# Computed interface of a four-helix minibinder on a helix-turn-helix protein from Actinoplanes

## The target and its site

The target is a helix-turn-helix domain-containing protein from Actinoplanes, and the sequence used may be only one domain of it. Proteins of this family commonly bind DNA.

Target sequence: MRGGLDTISAHEMGALMPRSRDELLAALAADEWLRAGDVATVLDVSRSTASRLFDSGELAYRYRPGGKQRTADPADVRRLLEASERTHRGEAPQD

The site combines two kinds of surface. One is greasy, built from the target's Leu5, Ile8, Met13, Leu16, Met17 and Pro18. The other is a polar rim that includes Glu12, Arg35, Thr41, Arg47, Gln69 and Arg70, along with exposed backbone near Ala36 and Gly37. The binder is a 65-residue protein whose four helices all contribute contacts.

Starting binder sequence: PPSPEEAALLAQLKTAEDREIRARFLEIYLRMAPGRDPADARFNFLEHFVPNIERYRRVYRRLAA

The predicted pose of the binder on its target:
């Protein structure tokens, strides 16, 4: 085996990896339908919670073409994110 | 045991090479995201890896040369 993976630049490695939360927020703003793991990242919830959101219908979804992974309607993700951000900032819910 | 979604993704890794590529890059990913629950990180990586496997193969084989 070669030790070549240790020689890859941090920039190139980052480009291969799952997107950061900031990158996912930009994708969401562009109306991208996100996979369960990306939803979990954006909403800062567990994978099992993200799955339950799909299962409950809280997130409308469709499957990727040719795949078996569910992707969430960006409007639903934005709605949930907005509710979470109000709570995180300690804003009084509806002053 | 893995969720049905995780099991379906794992089943798409049909060669020993693809499984090794996943294992090597997963180890790197886990070090890059130390604040995340490892099971969630593994799933997140796998869900990303499978659709992008051709890119990973290209990088892996280039670096193995």
């Amino acid at each position: 085996m070669r030790g070549g993976l240790d020689t890859i630049s941090a920039h190139e490695m980052g480009a291969l990896m799952p997107r950061s939360r900031d990158e996912l927020l930009a994708a969401l703003a562009a109306d991208e339908w996100l996979r369960a793991g990306d939803v979990a990242t954006v909403l800062d919830v567990s994978r099992s919670t993200a799955s339950r959101l799909f299962d409950s219908g809280e997130l409308a979804y469709r499957y990727r073409p040719g795949g078996k992974q569910r992707t969430a309607d960006p409007a639903d993700v934005r709605r949930l994110l907005e509710a979470s951000e109000r709570t995180h900032r300690g804003e009084a819910p509806q002053d | 045991p893995p969720s049905p979604e995780e099991a379906a993704l794992l089943a798409q890794l049909k060669t020993a090479e693809d499984r090794e590529i996943r294992a090597r890059f997963l180890e790197i990913y886990l070090r890059m995201a130390p604040g995340r629950d490892p099971a969630d990180a593994r799933f997140n990586f796998l869900e990303h890896f499978v659709p992008n496997i051709e890119r990973y193969r290209r990088v892996y084989r280039r670096l193995a040369a």

All structures and all effects on binding described here are outputs of a structure prediction model; none has been measured in a laboratory. Each round is compared with the parent sequence, meaning the best design so far, and a round's replacements are carried forward only when they improve on it.

## The Met17–Pro18 surface and the Arg47 edge

Round 1 combines Ser3→Asp in the N-terminal loop, His48→Tyr in helix 3 and Tyr60→Trp in helix 4. The predicted effect is strongly negative, and the parent sequence stays. Asp3 gains a salt bridge with the target's Arg47, which Ser3 only grazes. Tyr48 still lies against the target's Met17 and Pro18 and adds Leu16, but the hydrogen bond from the His48 side chain to the Leu16 backbone is gone. Trp60 trades contact with the target's Met1 for a slight touch on Leu5. The lost hydrogen bond may contribute, though the three changes cannot be separated.

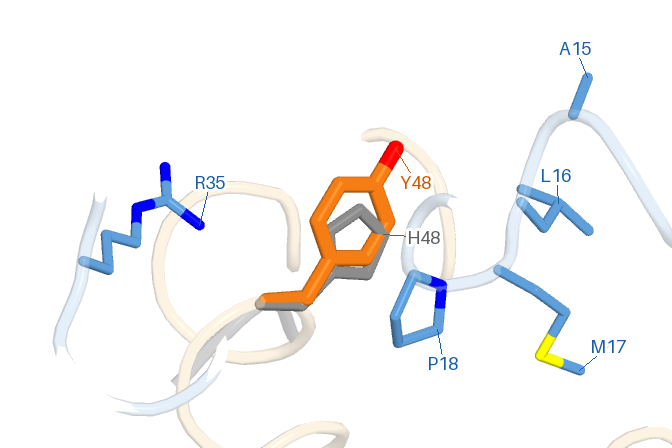
Close-up of His48→Tyr, with the old side chain in gray, the new one in orange and the target's Ala15, Leu16, Met17, Pro18 and Arg35 in blue. Each close-up shows one of several predicted models, with close polar atoms joined by dashes; some don't hold up in repeat predictions, and the text doesn't count them.

Round 2 brings together Phe25→Gly in helix 2, Asp40→Glu in helix 3 and Val59→Arg in helix 4. A strongly negative effect is predicted, so none is kept. In the parent, Phe25 fills the space among the target's Leu5, Met13, Leu16 and Met17, Asp40 hydrogen-bonds to the Arg47 backbone, and Val59 rests on Leu16. The model finds no placement of the new binder that it trusts, so there are no new contacts to read. Removing the Phe25 ring probably costs greasy contact, but its share of the result is unknown.

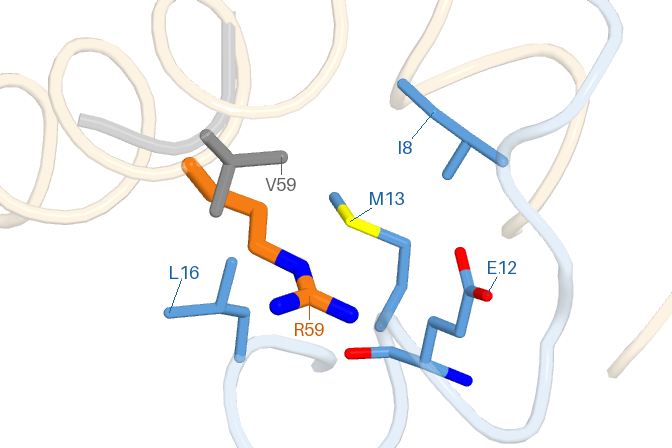
Close-up of Val59→Arg, with the target's Ile8, Glu12, Met13 and Leu16.

Round 3 joins Ile28→Trp in helix 2, Arg36→Asn in the loop before helix 3 and Phe43→Gln in helix 3. Again the predicted effect is strongly negative, and the parent sequence is unchanged. Ile28 normally sits against the target's Leu5, Met13 and Met17, Arg36 hydrogen-bonds to Thr41, and Phe43 covers Arg47. Once more the binder's position is too uncertain to interpret. Trp28 may be too bulky for its place, but the combination leaves that open.

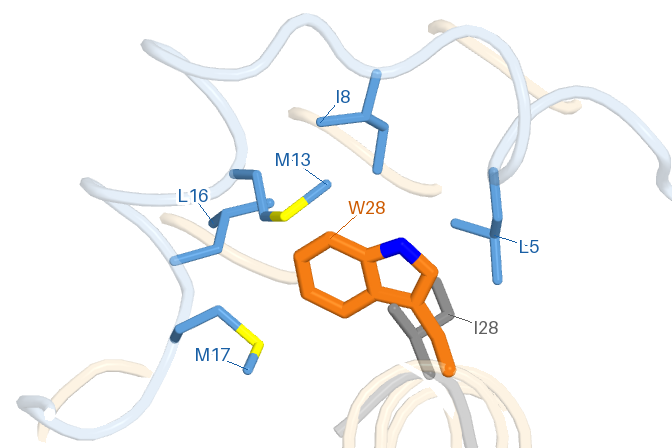
Close-up of Ile28→Trp, with the target's Leu5, Ile8, Met13, Leu16 and Met17.

## The end of helix 4 and the Ala36–Gly37 backbone

Round 4 makes one replacement, Leu63→Val, near the end of helix 4. The predicted effect is positive, and Val63 enters the parent sequence. Both side chains touch the target's Gly4, Leu5 and Ile8. With valine in place, the binder's Phe25 and Val59 also reach Ile8. A plausible reading is that the smaller side chain lets its neighbors settle closer.

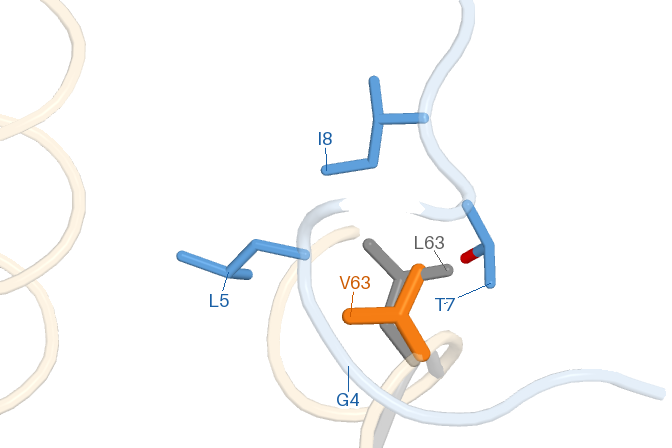
Close-up of Leu63→Val, with the target's Gly4, Leu5, Thr7 and Ile8.

Round 5 tests Glu47→Trp in helix 3. The predicted effect is strongly negative, and Glu47 remains. The Glu47 side chain hydrogen-bonds to the target's backbone at Ala36 and Gly37 and lies along Arg35. Trp47 covers Ala36, Gly37 and Arg47 but makes neither hydrogen bond. Farther away, the binder's Glu5 loses its salt bridge with Arg70, and Leu9 loses Gln69. A large aromatic group seems a poor substitute for a polar one beside exposed backbone.

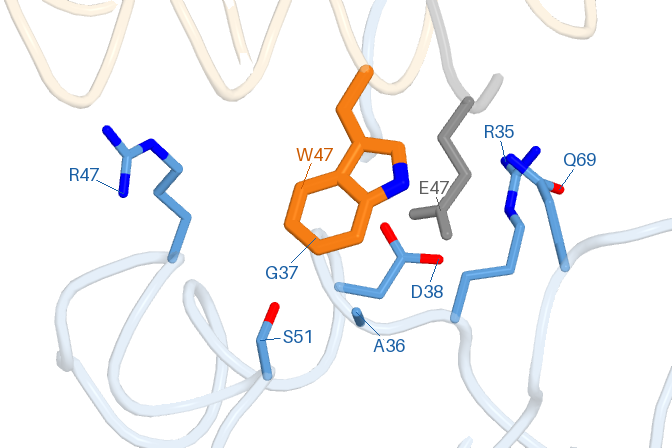
Close-up of Glu47→Trp, with the target's Arg35, Ala36, Gly37, Asp38, Arg47, Ser51 and Gln69.

Round 6 turns to Arg62→Tyr in helix 4. Its predicted effect is negative, so Arg62 stays. Arg62 forms a salt bridge with the target's Glu12, whereas Tyr62 holds no lasting contact with the target, and the binder's Phe25 lets go of Ile8. Tyrosine carries no positive charge to pair with Glu12, which probably explains at least part of the loss.

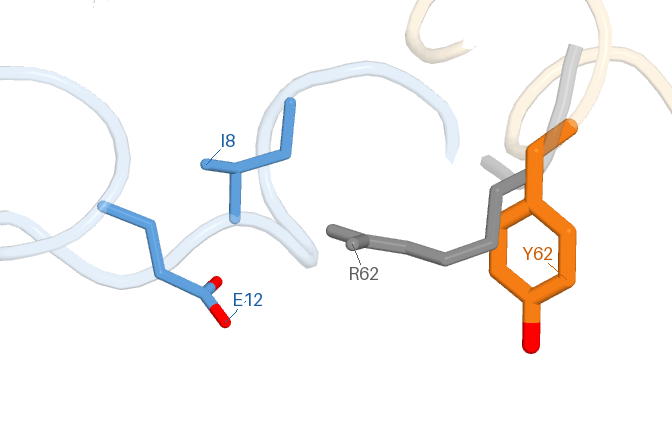
Close-up of Arg62→Tyr, with the target's Ile8 and Glu12.

Round 7 places proline at the same position, Arg62→Pro. Here too the predicted effect is negative, and the parent sequence holds. Pro62 touches the target's Gly3 but cannot replace the salt bridge with Glu12. Phe25 again loses Ile8, and Val63 loses Gly4 and Leu5. The missing charge is a likely factor, and proline, which fits poorly within helices, may also disturb this one.

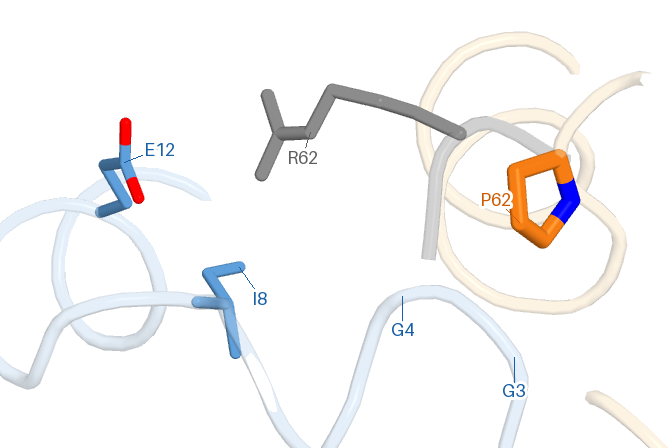
Close-up of Arg62→Pro, with the target's Gly3, Gly4, Ile8 and Glu12.

## The greasy center around Ile8 and Leu16

Round 8 combines Leu9→Lys in helix 1, Pro51→Ser in the loop between helices 3 and 4, and Val59→Lys in helix 4. The predicted effect is strongly negative, and all three are dropped. Leu9 rests on the target's Gln69, but Lys9 finds no stable partner. Ser51, like Pro51, has only marginal contact. Lys59 keeps Ile8 and gains a salt bridge with Glu12, yet gives up Leu16. Elsewhere, Glu47 pairs with Arg47 while Glu5 loses Arg70. New charge pairs evidently do not make up for the whole set of changes, and no single one can be blamed.

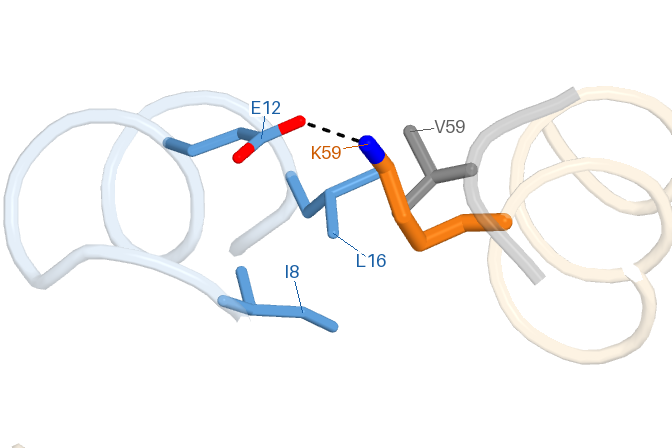
Close-up of Val59→Lys, with the target's Ile8, Glu12 and Leu16.

Round 9 examines Phe25→Trp in helix 2. A strongly negative effect is predicted, and Phe25 is retained. Trp25 touches the same target residues as Phe25: Leu5, Ile8, Met13, Leu16 and Met17. What changes is nearby, where the binder's Phe45 loses Met17 and Val63 loses Leu5. The larger ring system may push its neighbors out of place, although these contacts alone hardly account for so large a drop.

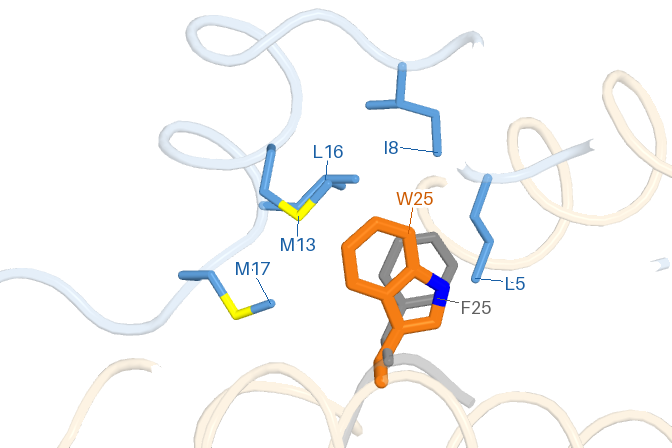
Close-up of Phe25→Trp, with the target's Leu5, Ile8, Met13, Leu16 and Met17.

Round 10 groups Phe43→Tyr and His48→Tyr, both in helix 3, with Val63→Ser in helix 4. The outcome is strongly negative by prediction, and the parent sequence stands. Tyr43 still covers the target's Arg47. Tyr48 touches Leu16, Met17, Pro18 and Arg35 but lacks the histidine's hydrogen bond to the Leu16 backbone. Ser63 keeps Gly4 and Leu5 and loses Ile8. New polar contacts from Asn44 and Glu47 to Arg35 do not rescue the design. Less greasy contact at Ile8 is one possible cause among several.

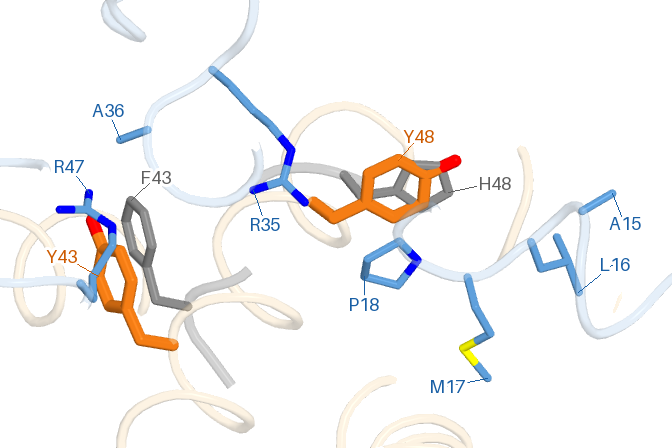
Close-up of His48→Tyr and Phe43→Tyr, with the target's Ala15, Leu16, Met17, Pro18, Arg35, Ala36 and Arg47.

## Helices 3 and 4 from Leu16 to Asp38

Round 11 pairs Asn44→Glu in helix 3 with Tyr56→Phe and Val59→Ile in helix 4. The predicted effect is negative, and nothing is carried forward. Glu44 hydrogen-bonds to the target's Thr41 and touches Pro18, but it also brings a negative charge close to Asp38. Phe56 still lies on Leu16 but, having no hydroxyl, loses the hydrogen bond to that residue's backbone. Ile59 keeps Val59's contacts with Ile8 and Leu16. Charge repulsion and the lost hydrogen bond are both reasonable suspects.

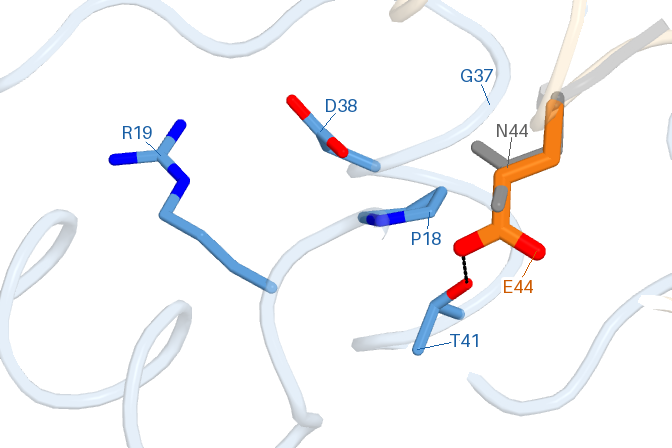
Close-up of Asn44→Glu, with the target's Pro18, Arg19, Gly37, Asp38 and Thr41.

Round 12 tries Tyr56→Trp alone. The predicted effect is negative, and Tyr56 stays. Trp56 covers the target's Leu16 and reaches Met17, but it does not make the tyrosine's hydrogen bond to the Leu16 backbone. The binder's Phe25 also loses Leu16. New hydrogen bonds from Ser3 to Arg47 and from Glu5 to Ser51 do not offset this. The missing hydrogen bond is the simplest explanation.

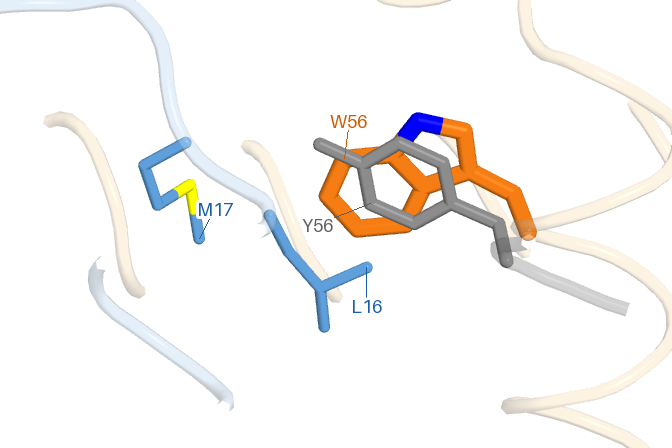
Close-up of Tyr56→Trp, with the target's Leu16 and Met17.

Round 13 replaces Phe45→Val in helix 3. The effect is predicted to be strongly negative, and Phe45 is kept. The phenylalanine spans the target's Met17 and Pro18, while the valine touches only Pro18. Small gains by Phe43 on Gly37 and by Asn44 on Pro18 do not compensate. Valine is probably too small to cover both residues.

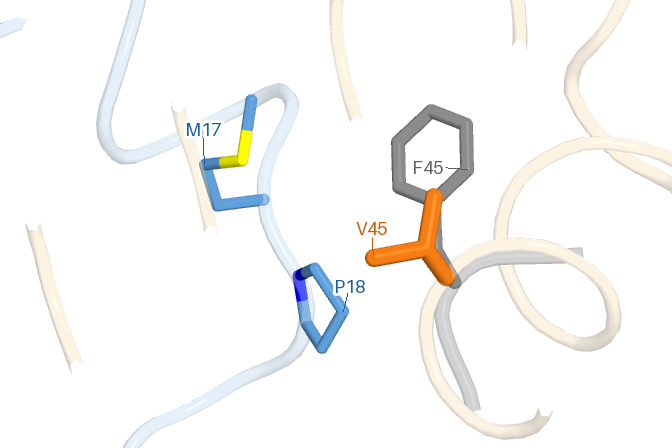
Close-up of Phe45→Val, with the target's Met17 and Pro18.

## The polar rim and the ends of the helices

Round 14 unites Ser3→Met in the N-terminal loop, Arg36→Lys in the loop before helix 3 and Glu47→Gln in helix 3. The predicted effect is positive, and all three join the parent sequence. Met3 now lies against the target's Arg47 and Ser51. Lys36 only skims Thr41, losing arginine's hydrogen bond. The Gln47 side chain hydrogen-bonds to the Gly37 backbone and to Gln69, and the residue's own backbone bonds to Arg35. Glu5 gains hydrogen bonds to Gln69 and to the Arg70 backbone. An uncharged polar group may suit this rim, but the credit belongs to the set.

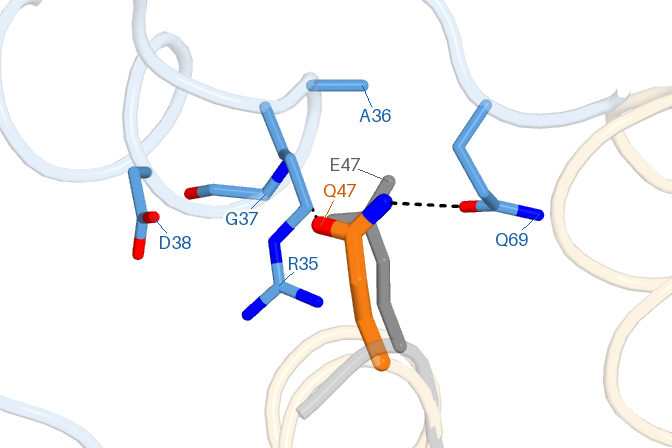
Close-up of Glu47→Gln, with the target's Arg35, Ala36, Gly37, Asp38 and Gln69.

Round 15 merges Phe25→Arg in helix 2, Asp40→Ser in helix 3 and Arg55→Gln in helix 4. The predicted effect is strongly negative, and the parent sequence is untouched. The model now docks the binder differently. Arg25 hydrogen-bonds to the target's Ala29 backbone instead of filling the greasy center, Ser40 has no lasting partner where Asp40 paired with Arg47, and Gln55 touches Ala30 rather than bonding to the Ala15 backbone. A charged group is likely unwelcome at position 25, but the shared blame cannot be divided.

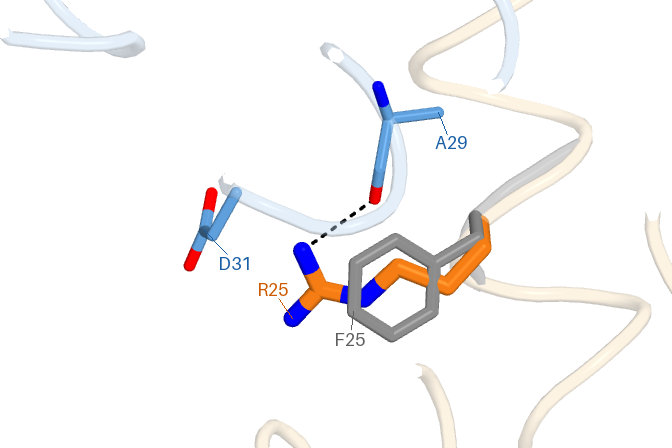
Close-up of Phe25→Arg, with the old binder laid onto the new pose and the target's Ala29 and Asp31.

Round 16 assembles Asn44→Leu in helix 3, Tyr60→Lys in helix 4 and Ala65→Ser at the C-terminus. The predicted effect is neutral, so the parent sequence is kept. Leu44 loses the hydrogen bond to the target's Thr41 but stays on Gly37 and adds Pro18. Positions 60 and 65 have only faint contacts beforehand and none that last afterward. Phe25 loses Leu16, and Ile28 loses Leu5. Greasy contact at Pro18 may balance the lost hydrogen bond.

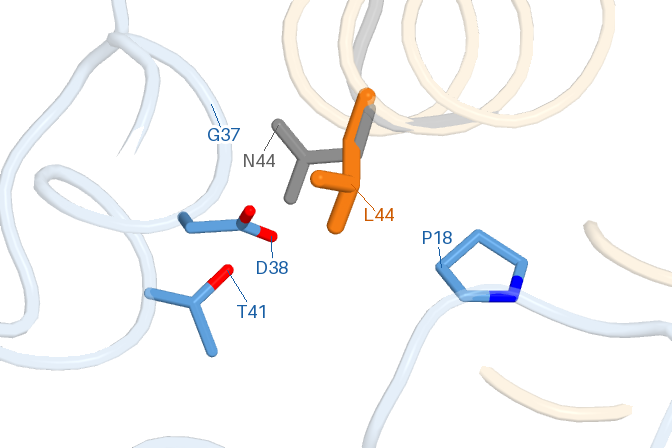
Close-up of Asn44→Leu, with the target's Pro18, Gly37, Asp38 and Thr41.

## From the loop before helix 3 to helices 1 and 2

Round 17 links Lys36→Pro in the loop, Ala39→Glu in helix 3 and Arg55→Gln in helix 4. The predicted effect is strongly negative, and none is adopted. Pro36 loses the faint contact with the target's Thr41, and Asn44 loses its hydrogen bond to the same residue. Glu39, like Ala39, makes only passing contact with Arg47. Gln55 still lies on Leu16 but no longer bonds to the Ala15 backbone. That lost bond may matter, though the set does not isolate it.

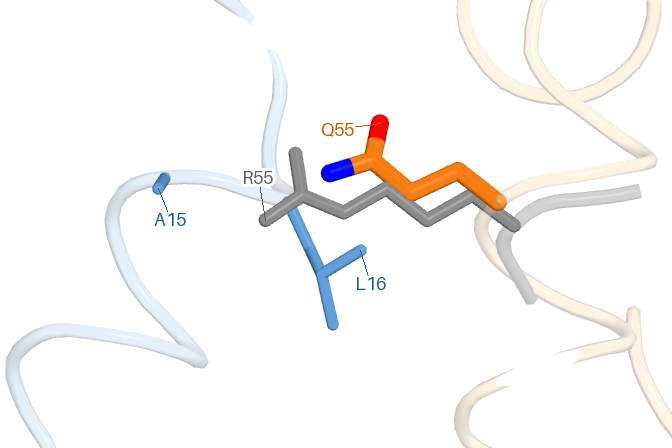
Close-up of Arg55→Gln, with the target's Ala15 and Leu16.

Round 18 shortens one acid, Glu5→Asp, in helix 1. The predicted effect is strongly negative, and Glu5 remains. Glu5 has a salt bridge with the target's Arg70 and hydrogen bonds to Gln69 and the Arg70 backbone, whereas Asp5 holds none of them. Nearby, Met3 loses Ser51 and Ala8 loses Lys68. The charge is the same, so the shorter side chain's reach is the likely problem.

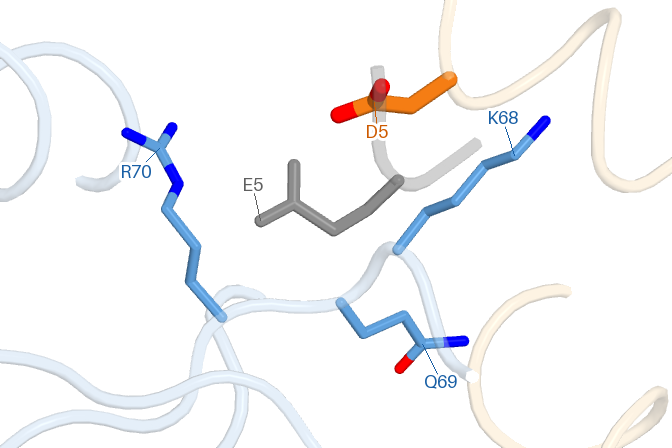
Close-up of Glu5→Asp, with the target's Lys68, Gln69 and Arg70.

Round 19 trims Ile28→Val in helix 2. The effect is predicted to be neutral, and Ile28 is kept. Val28 remains against the target's Met13 and Met17 but loses Leu5. The two side chains are similar in size and equally greasy, which probably explains the small consequence.

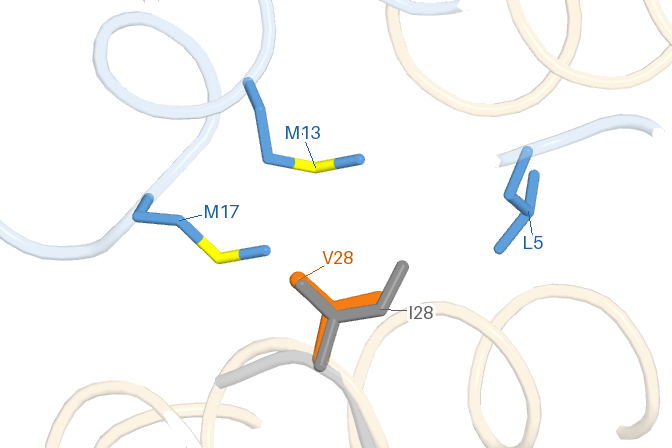
Close-up of Ile28→Val, with the target's Leu5, Met13 and Met17.

## The resulting interface

The best design overall is the parent sequence established in round 14. It differs from the starting binder by Ser3→Met, Arg36→Lys, Glu47→Gln and Leu63→Val, and its predicted binding is better than the start's.

Final binder sequence: PPMPEEAALLAQLKTAEDREIRARFLEIYLRMAPGKDPADARFNFLQHFVPNIERYRRVYRRVAA

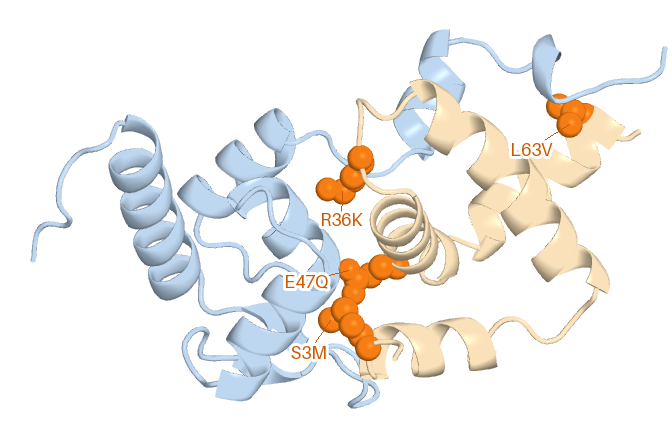
The whole final complex, with the target in pale blue, the binder in pale orange and the side chains that differ from the start as orange spheres.

## What this target wants from a binder

The predictions favor a greasy center of well-fitted side chains. Phe25 and Phe45 carry much of it, against the target's Leu5, Ile8, Met13, Leu16, Met17 and Pro18. Changed alone, neither tolerates a different size: tryptophan at 25 and valine at 45 are both strongly negative. Position 28 accepts isoleucine or valine about equally, and position 63 prefers valine to leucine. Tryptophan at 28 and serine at 63 appear only in failing combinations, so the case against them is weaker.

Around that center, the predictions favor polar groups with specific partners. Position 5 needs glutamate's reach toward Arg70 and Gln69, because aspartate falls short. Position 62 needs a positive charge for Glu12, position 56 a tyrosine that can bond to the Leu16 backbone, and position 47 a polar side chain near Gly37. Glutamine at 47 arrives with two other changes, so its own benefit is unproven.

Asp40, His48 and Arg55 also make polar contacts worth preserving, though their replacements are tested only in groups. Position 44 looks more forgiving, but an acid there sits close to Asp38. Above all, the predictions advise against bulky aromatic groups where the fit is already close or the backbone needs a polar partner, and against assuming that a new salt bridge will repay lost contacts elsewhere.